# Reading a nanobody interface with the InaD PDZ domain

The starting design was a 118-residue nanobody that sat with its CDR2 along a strand of the target, a PDZ domain from Drosophila Inactivation-no-after-potential D protein (InaD). All structures and binding effects here came from computational prediction, with no laboratory measurement.

Target sequence: MVTLDKTGKKSFGICIVRGEVKDSPNTKTTGIFIKGIVPDSPAHLCGRLKVGDRILSLNGKDVRNSTEQAVIDLIKEADFKIELEIQTFD

Starting nanobody: ELQLVESGGGLVQAGGSLTVSCAASGRTSSIKVMGWSRQAPGKERELVAVIVNGTILFYADTVKGRFTISRDNAKNTLYLQMNSLKPEDTAMYYCAANRVLRLNFAYWGQGTQVTVSG

In silico complex, binder last:
């Protein structure tokens, strides 16, 4: 859904956290959320990501139940491009 | 002008519970992020809990499972329910807010003191 390219950059510019959605009284959902976007980074310049967005998958791998560190490791292992499936809560 | 006023701090025994509140007034309709930060004497300020767009909750690892952030939109009031309190939770607790989706908060209250004895 969203592709970031860090060619010529040190990072993609996303900061993540494991958080939760405040559901209706019947359910709670947890996941990996964007908590920060580095200014002038690929994530910032792409304009399609914001604080509060949930990452559903990274390069096709489902990360809904992953730890923060597991996702950080996936980002570090990635080449210069990553593909993110994002859920937005507007 | 957006104003944030904290209340509900006090002295509590270790293992006890306390709820602090933050009343928001003024131009509250554009608030995107609210949260609680705390600062103990001699330490840097620590972000404790965040609520984004009223929907997404983040917690510091040091309080996860013990603290709950919530917001009452009708009263424009933010809450932090603190359970299983420890002496290391002793700090000045600040309410904070931003009109953009960033955690570098632009608006701050004056703080409410929470002291945990034990």
């Amino acid at each position: 859904m969203v592709t970031l390219d860090k060619t010529g950059k040190k990072s993609f510019g996303i900061c993540i956290v494991r958080g939760e959605v405040k559901d209706s009284p019947n359910t709670k959902t947890t996941g990996i959320f964007i908590k920060g976007i580095v200014p002038d980074s690929p994530a910032h310049l792409c304009g399609r990501l914001k604080v509060g967005d949930r990452i559903l998958s990274l390069n096709g791998k489902d990360v809904r139940n992953s730890t923060e560190q597991a996702v950080i490791d996936l980002i570090k292992e990635a080449d210069f491009k990553i593909e993110l499936e994002i859920q937005t809560f507007d | 002008e957006l104003q944030l006023v904290e209340s509900g701090g006090g002295l509590v025994q270790a293992g006890g519970s306390l709820t602090v509140s933050c009343a928001a007034s003024g131009r509250t309709s554009s608030i995107k992020v609210m949260g609680w930060s705390r600062q103990a004497p001699g330490k840097e300020r620590e972000l404790v809990a965040v609520i984004v767009n009223g929907t997404i909750l983040f917690y510091a690892d040091t309080v996860k499972g013990r603290f709950t952030i919530s917001r009452d939109n009708a009263k424009n009031t933010l809450y932090l329910q603190m359970n299983s309190l420890k002496p290391e939770d002793t700090a000045m607790y600040y309410c904070a807010a931003n009109r953009v989706l960033r955690l570098n908060f632009a608006y701050w209250g004056q703080g409410t003191q929470v002291t945990v004895s034990g």

Numbering is sequential along each chain and follows no antibody scheme. In CDR2, Thr55 and Leu57 made backbone-to-backbone hydrogen bonds with target Lys22 and Glu20, respectively. Binder Ile56 rested against target Phe33 and Phe89, and binder Phe58 against target Val17, Phe33 and Lys35. From CDR3, Leu101 met target Lys50 and Leu103 met target Lys35. This design served as the first lead.

## Design 1: I56Y, L57H, Y59H

Three CDR2 residues changed together. Ile56 had contacted target Phe33 and Phe89, Leu57 had bonded to the backbone of target Glu20, and Tyr59 had grazed that glutamate. The combination was predicted to be severely damaging. No reliable binding arrangement emerged, so the loss could not be traced to a particular substitution.

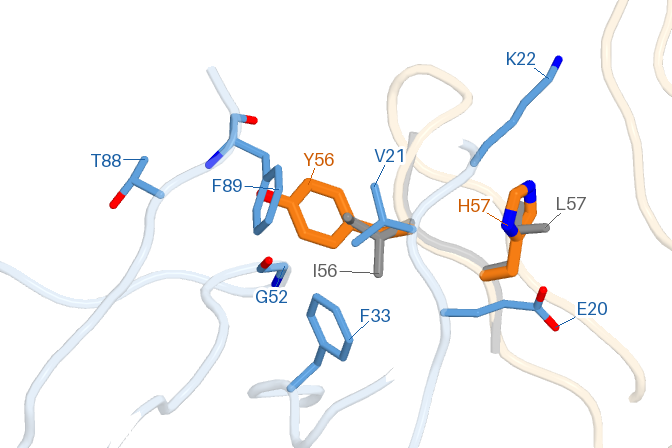
I56Y and L57H overlaid on the earlier pose, with old side chains gray, new ones orange and target residues, including Glu20, Phe33 and Phe89, blue. The close-ups each come from a single predicted structure, whose polar contacts are dashed; the text goes by what most predictions agree on, which may be fewer bonds.

## Design 2: G54R, F58E, L103E

Charged residues replaced Gly54, which brushed target Lys22, Phe58, which covered target Val17, Phe33 and Lys35, and Leu103, also beside Lys35. This design was expected to be a much weaker binder, and it could not be placed confidently. Putting carboxylates into hydrophobic contacts was a plausible cause, although the arginine may have contributed.

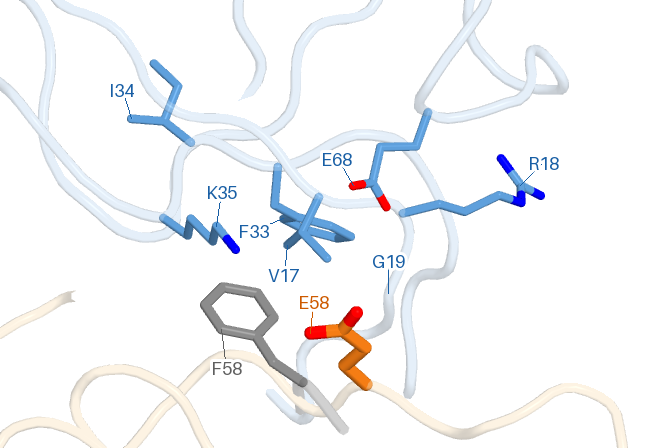
F58E beside target Val17, Phe33 and Lys35.

## Design 3: Y59W

Tyr59 in CDR2, only marginally in contact with target Glu20, became tryptophan. The substitution was expected to hurt badly. The model settled on no dependable pose, and the faint original contact did not explain so large an effect.

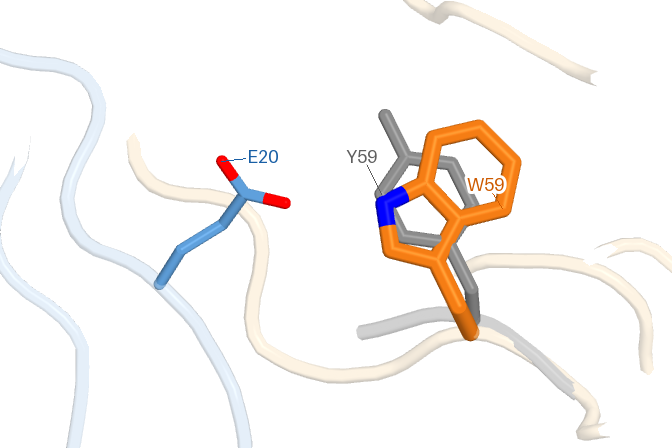
Y59W superimposed on the earlier pose, near target Glu20.

## Design 4: L101Y

In CDR3, Leu101 had leaned on target Lys50. Tyrosine in its place was predicted to be advantageous, and this design became the current lead.

Tyr101 kept the lysine contact, while binder Val52 gained one with target Gly52. An aromatic ring offers a broad face to the methylene chain of a lysine, and the hydroxyl tolerates polar surroundings, which may have made tyrosine the better fit.

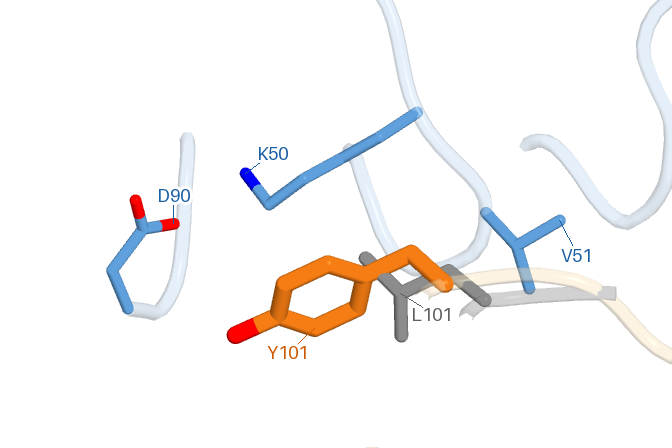
L101Y with target Lys50, Val51 and Asp90.

## Design 5: L57T

Threonine replaced Leu57, the CDR2 residue paired with the backbone of target Glu20. The result was expected to be a stronger binder, so L57T joined L101Y in the current lead.

The backbone bond persisted, and neighbouring Ile56 now reached target Gly52. Threonine is small, polar and comfortable in extended strands, so it may have supported the pairing while exposing less hydrophobic surface.

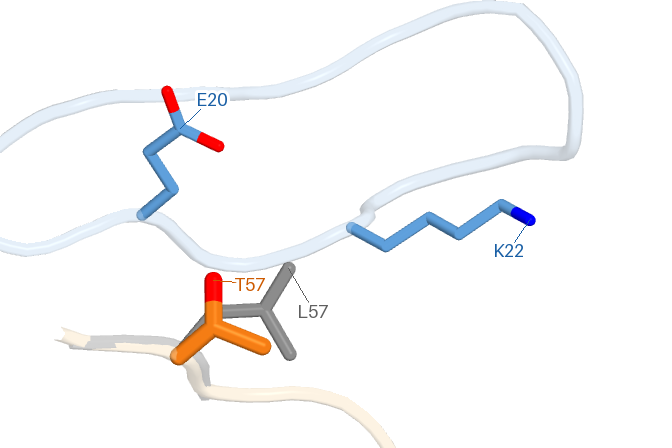
L57T next to target Glu20 and Lys22.

## Design 6: R102S

Arg102 in CDR3 had made only glancing contact with target Ile37, His44 and Val51. Shortening it to serine was predicted to be tolerated, with no clear change, and the current lead kept arginine. Ser102 just skimmed target Val51, suggesting that the long, charged side chain had contributed little.

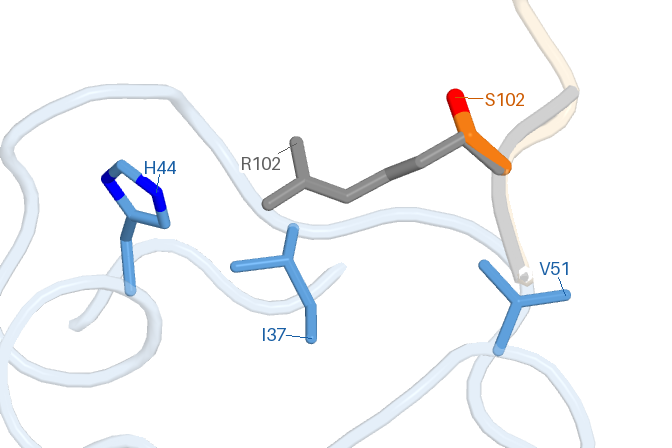
R102S near target Ile37, His44 and Val51.

## Design 7: T55Y

Thr55, bonded through its backbone to target Lys22, became tyrosine. This was expected neither to help nor to hurt appreciably, and it was not carried forward.

Tyr55 kept that bond, lay against target Val21 and Phe89, and hydrogen-bonded to the backbone of target Asp90. Meanwhile, binder Ile56 lost the contacts it had in the current lead with target Val21 and Gly52. The gains and losses may have cancelled.

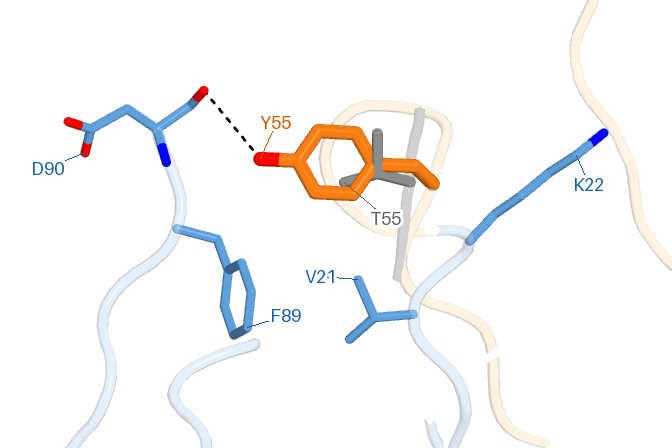
T55Y among target Val21, Lys22, Phe89 and Asp90.

## Design 8: Y101E

Glutamate took the place of Tyr101, which had rested on target Lys50. Compared with the current lead, this was expected to be a far weaker binder.

Glu101 touched target Lys50 and Val51 and formed a backbone bond with Val51, which binder Val52 also reached. These additions did not account for the drop. Apparently, an opposite charge near the lysine could not replace the ring.

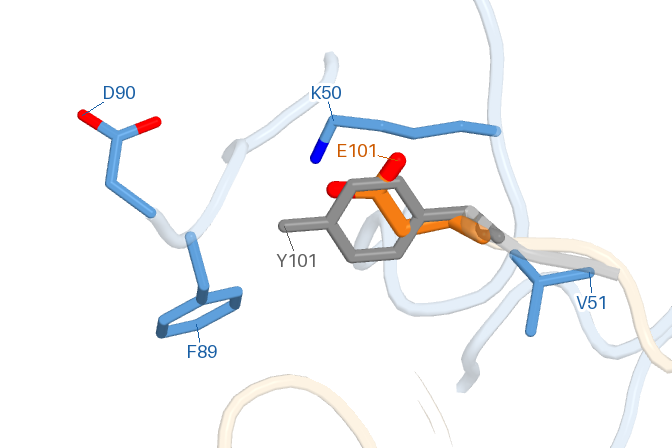
Y101E alongside target Lys50, Val51 and Asp90.

## Design 9: Y101N

The same tyrosine against target Lys50 was changed to asparagine, a substitution predicted to be highly damaging.

Asn101 contacted target Lys50 and Val51, bonding to the Val51 backbone through both its main chain and its side chain. Binder Asn53 also met target Asp90. Since a neutral residue fared poorly too, loss of the aromatic surface seemed a likelier common cause than charge.

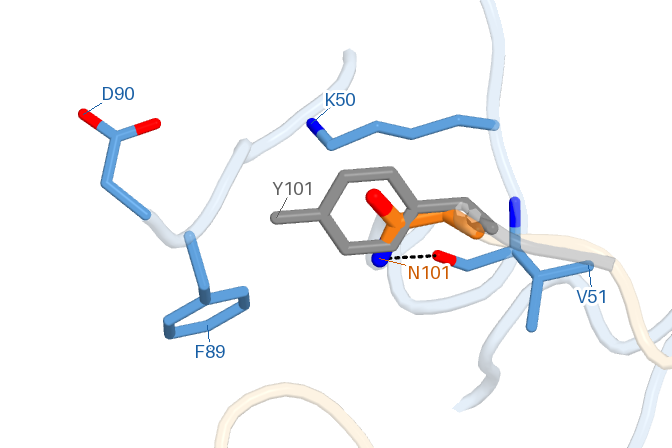
Y101N in the vicinity of target Lys50, Val51 and Asp90.

## Design 10: Y101L

Tyr101, the partner of target Lys50, reverted to leucine while Thr57 stayed. The reversion was expected to hurt considerably.

Leucine still reached the lysine, but binder Val52 lost target Gly52, and binder Leu103 lost a contact it had acquired with target Val51. Tyrosine may therefore have helped seat nearby residues in a way that hydrophobicity alone did not.

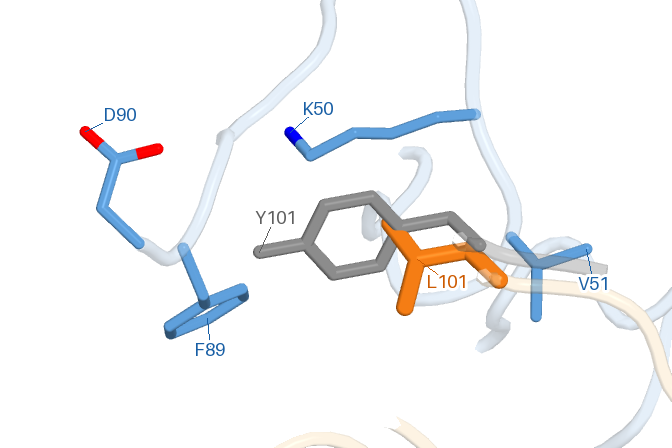
Y101L shown with target Lys50, Val51 and Phe89.

## Design 11: I56V

Ile56 in CDR2 sat among target Val21, Phe33, Gly52 and Phe89. Trimming it to valine was predicted to be tolerated, leaving binding about level, and isoleucine stayed in the current lead. Val56 gave up only Gly52, so the smaller branched side chain probably preserved the important hydrophobic packing.

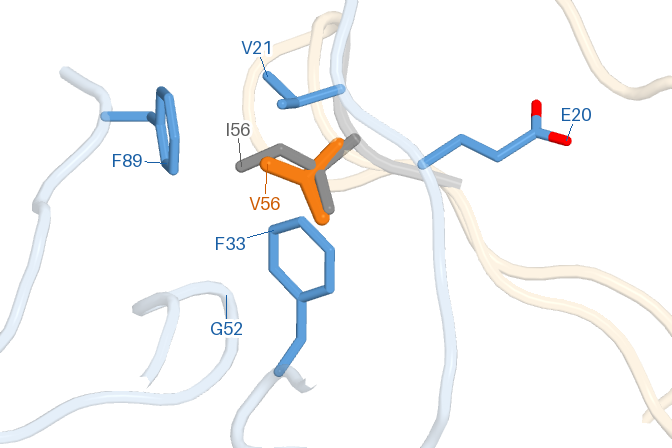
I56V surrounded by target Val21, Phe33, Gly52 and Phe89.

## Design 12: V52S

Serine replaced Val52, the CDR2 residue lying against target Gly52. A much weaker binder was expected, and its position on the target was uncertain. Glycine leaves its backbone open to close packing, and serine may have been too small and polar to cover that surface or support CDR2.

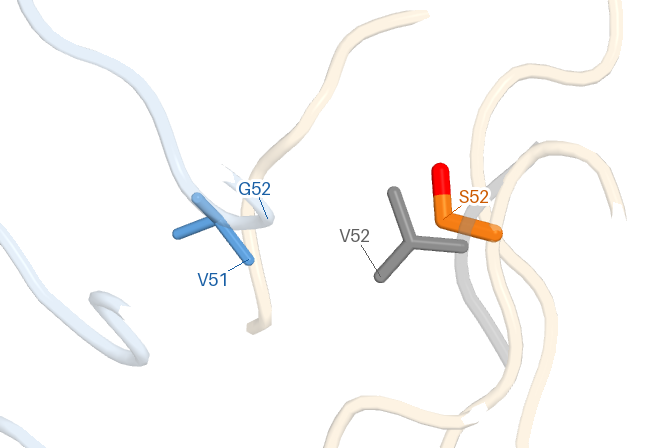
V52S mapped onto the earlier pose, by target Val51 and Gly52.

## Design 13: T55L, I56L, T57V

These substitutions altered Thr55 and Thr57, backbone partners of target Lys22 and Glu20, plus Ile56, which occupied the patch around target Phe33 and Phe89. Together they were predicted to be very damaging.

Leu55 lost the Lys22 bond, though Val57 kept the one to Glu20. Leu56 left target Phe89 and picked up target Gly19 and Glu20. Binder Val52, Asn53 and Tyr101 now met Phe89, with Val52 leaving target Gly52. The pattern suggested a shifted CDR2, without identifying which substitution was responsible.

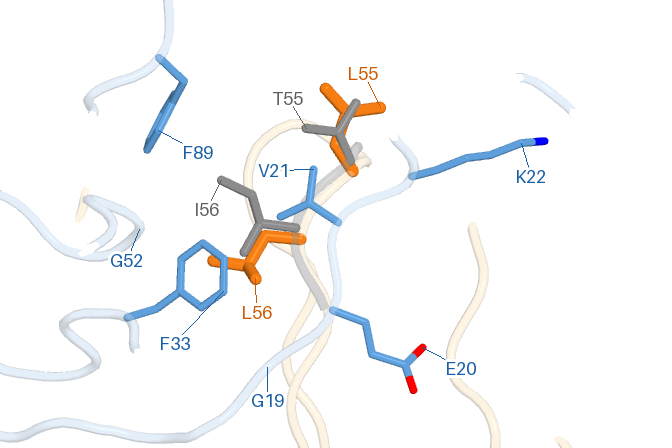
I56L and T55L with target Glu20, Val21, Lys22, Phe33 and Phe89.

## Design 14: L103F

Leu103 in CDR3, nestled against target Lys35 and Val51, became phenylalanine. This was expected to hurt greatly. No trustworthy complex was obtained, so crowding by the rigid ring remained only a possible explanation.

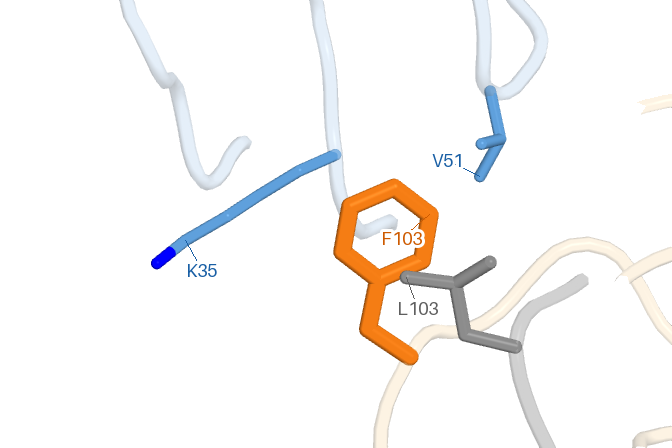
L103F beside target Lys35 and Val51.

## Design 15: V52I, T57L, Y101L

Val52, against target Gly52, grew to isoleucine, while Thr57 and Tyr101, partners of target Glu20 and Lys50, returned to leucine. The design was expected to be a weaker binder than the current lead.

Both leucines kept those partners, but Ile52 only grazed target Val51 and Gly52. Binder Leu103 lost target Val51, while binder Phe58 gained target Gly19 and Phe33. Undoing two favorable substitutions could have explained the decline, leaving the effect of V52I unclear.

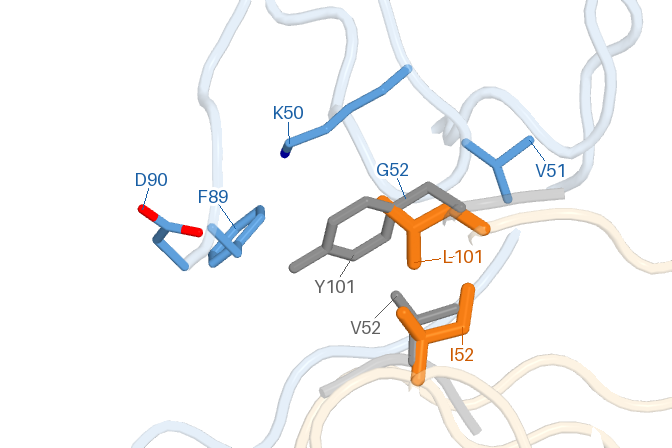
Y101L and V52I near target Lys50, Val51 and Gly52.

## Design 16: L103Y

Tyrosine was substituted for Leu103 at its contact with target Lys35 and Val51. The change was predicted to be strongly damaging and yielded no convincing pose. With phenylalanine faring similarly, the site probably lacked room for an aromatic ring.

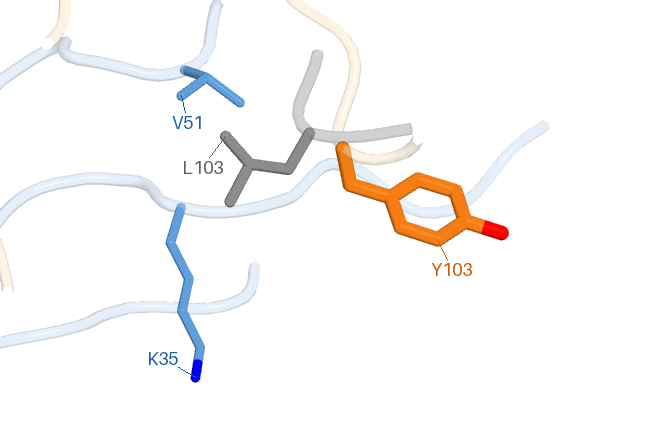
L103Y overlaid on the earlier pose, with target Lys35 and Val51.

## Design 17: T55P, T57K, R102K

This design replaced Thr55 and Thr57, paired with target Lys22 and Glu20, and Arg102, loosely adjoining target Ile37, His44 and Val51. It was expected to be a far weaker binder, and its placement was unresolved. Proline lacks a backbone NH and often disrupts strand pairing, making it a reasonable suspect, but the lysines could not be ruled out.

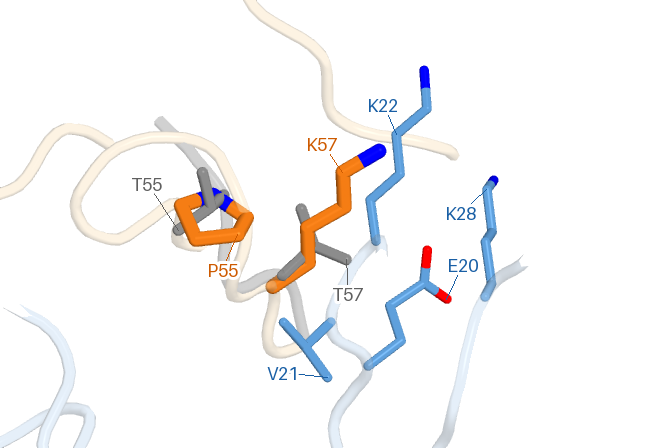
T55P and T57K along target Glu20, Val21 and Lys22.

## Design 18: T55I, R99P, R102S

Thr55, the backbone partner of target Lys22, changed along with two CDR3 arginines. Arg99 had no persistent target contact, and Arg102 lightly touched target Ile37, His44 and Val51. The set was expected to help, and all three substitutions entered the current lead.

Ile55 kept the backbone bond and added packing against target Val21 and Phe89, while binder Ile56 held its contacts. Pro99 made no lasting contact, and Ser102 brushed target Val51. Extra hydrophobic packing or a stiffer CDR3 might have contributed, but only R102S had been tried alone, with little effect.

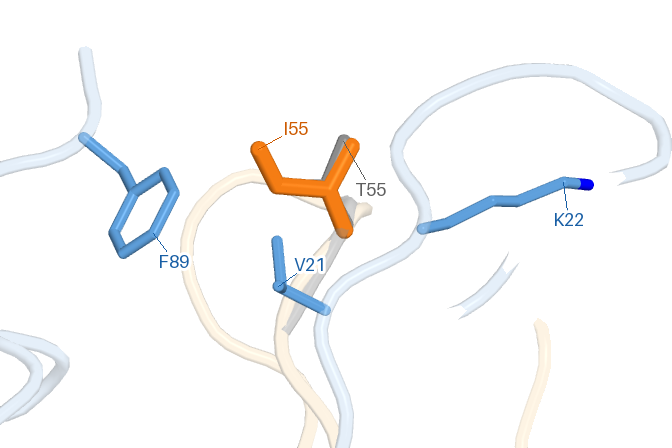
T55I with target Val21, Lys22 and Phe89.

## The best design and what this target wants

Design 18 finished best, carrying T55I, L57T, R99P, L101Y and R102S. It was expected to be a far stronger binder than the start.

Final nanobody: ELQLVESGGGLVQAGGSLTVSCAASGRTSSIKVMGWSRQAPGKERELVAVIVNGIITFYADTVKGRFTISRDNAKNTLYLQMNSLKPEDTAMYYCAANPVYSLNFAYWGQGTQVTVSG

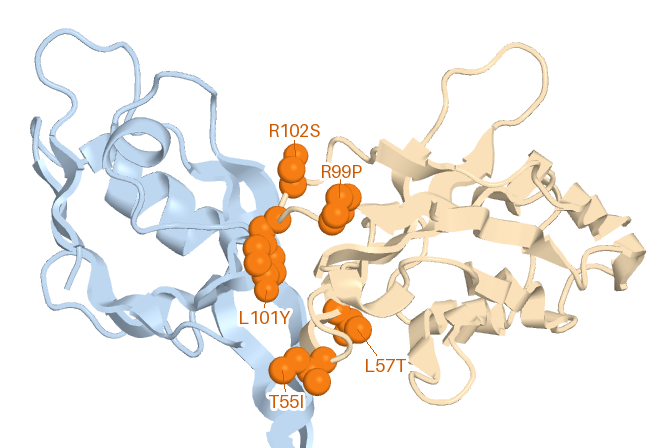
The whole final complex, with the target pale blue, the binder pale orange and side chains differing from the start as orange spheres.

Its confidently modelled interface also included a hydrogen bond from binder Asn53 to the backbone of target Phe89. Framework Lys64 formed a salt bridge with target Glu68, which also lay near the like-charged binder Asp61. Those binder positions were never varied.

The predictions favored a CDR2 that paired with the backbone of target Glu20 and Lys22, with threonine preferred over leucine at binder position 57. They favored isoleucine or valine at 56 against target Val21, Phe33 and Phe89, and valine over serine at 52. Binder Ile55 and Phe58 supplied further hydrophobic packing, though the support for each came from combined substitutions. In CDR3, the preferences were tyrosine at 101 against target Lys50 and leucine at 103 against target Lys35 and Val51, while 102 did not need arginine.

The predictions argued against glutamate, asparagine or leucine at 101, aromatic rings at 103, serine at 52 and tryptophan at 59. Extra contacts alone were a poor guide, since several designs gained hydrogen bonds with no gain in predicted binding.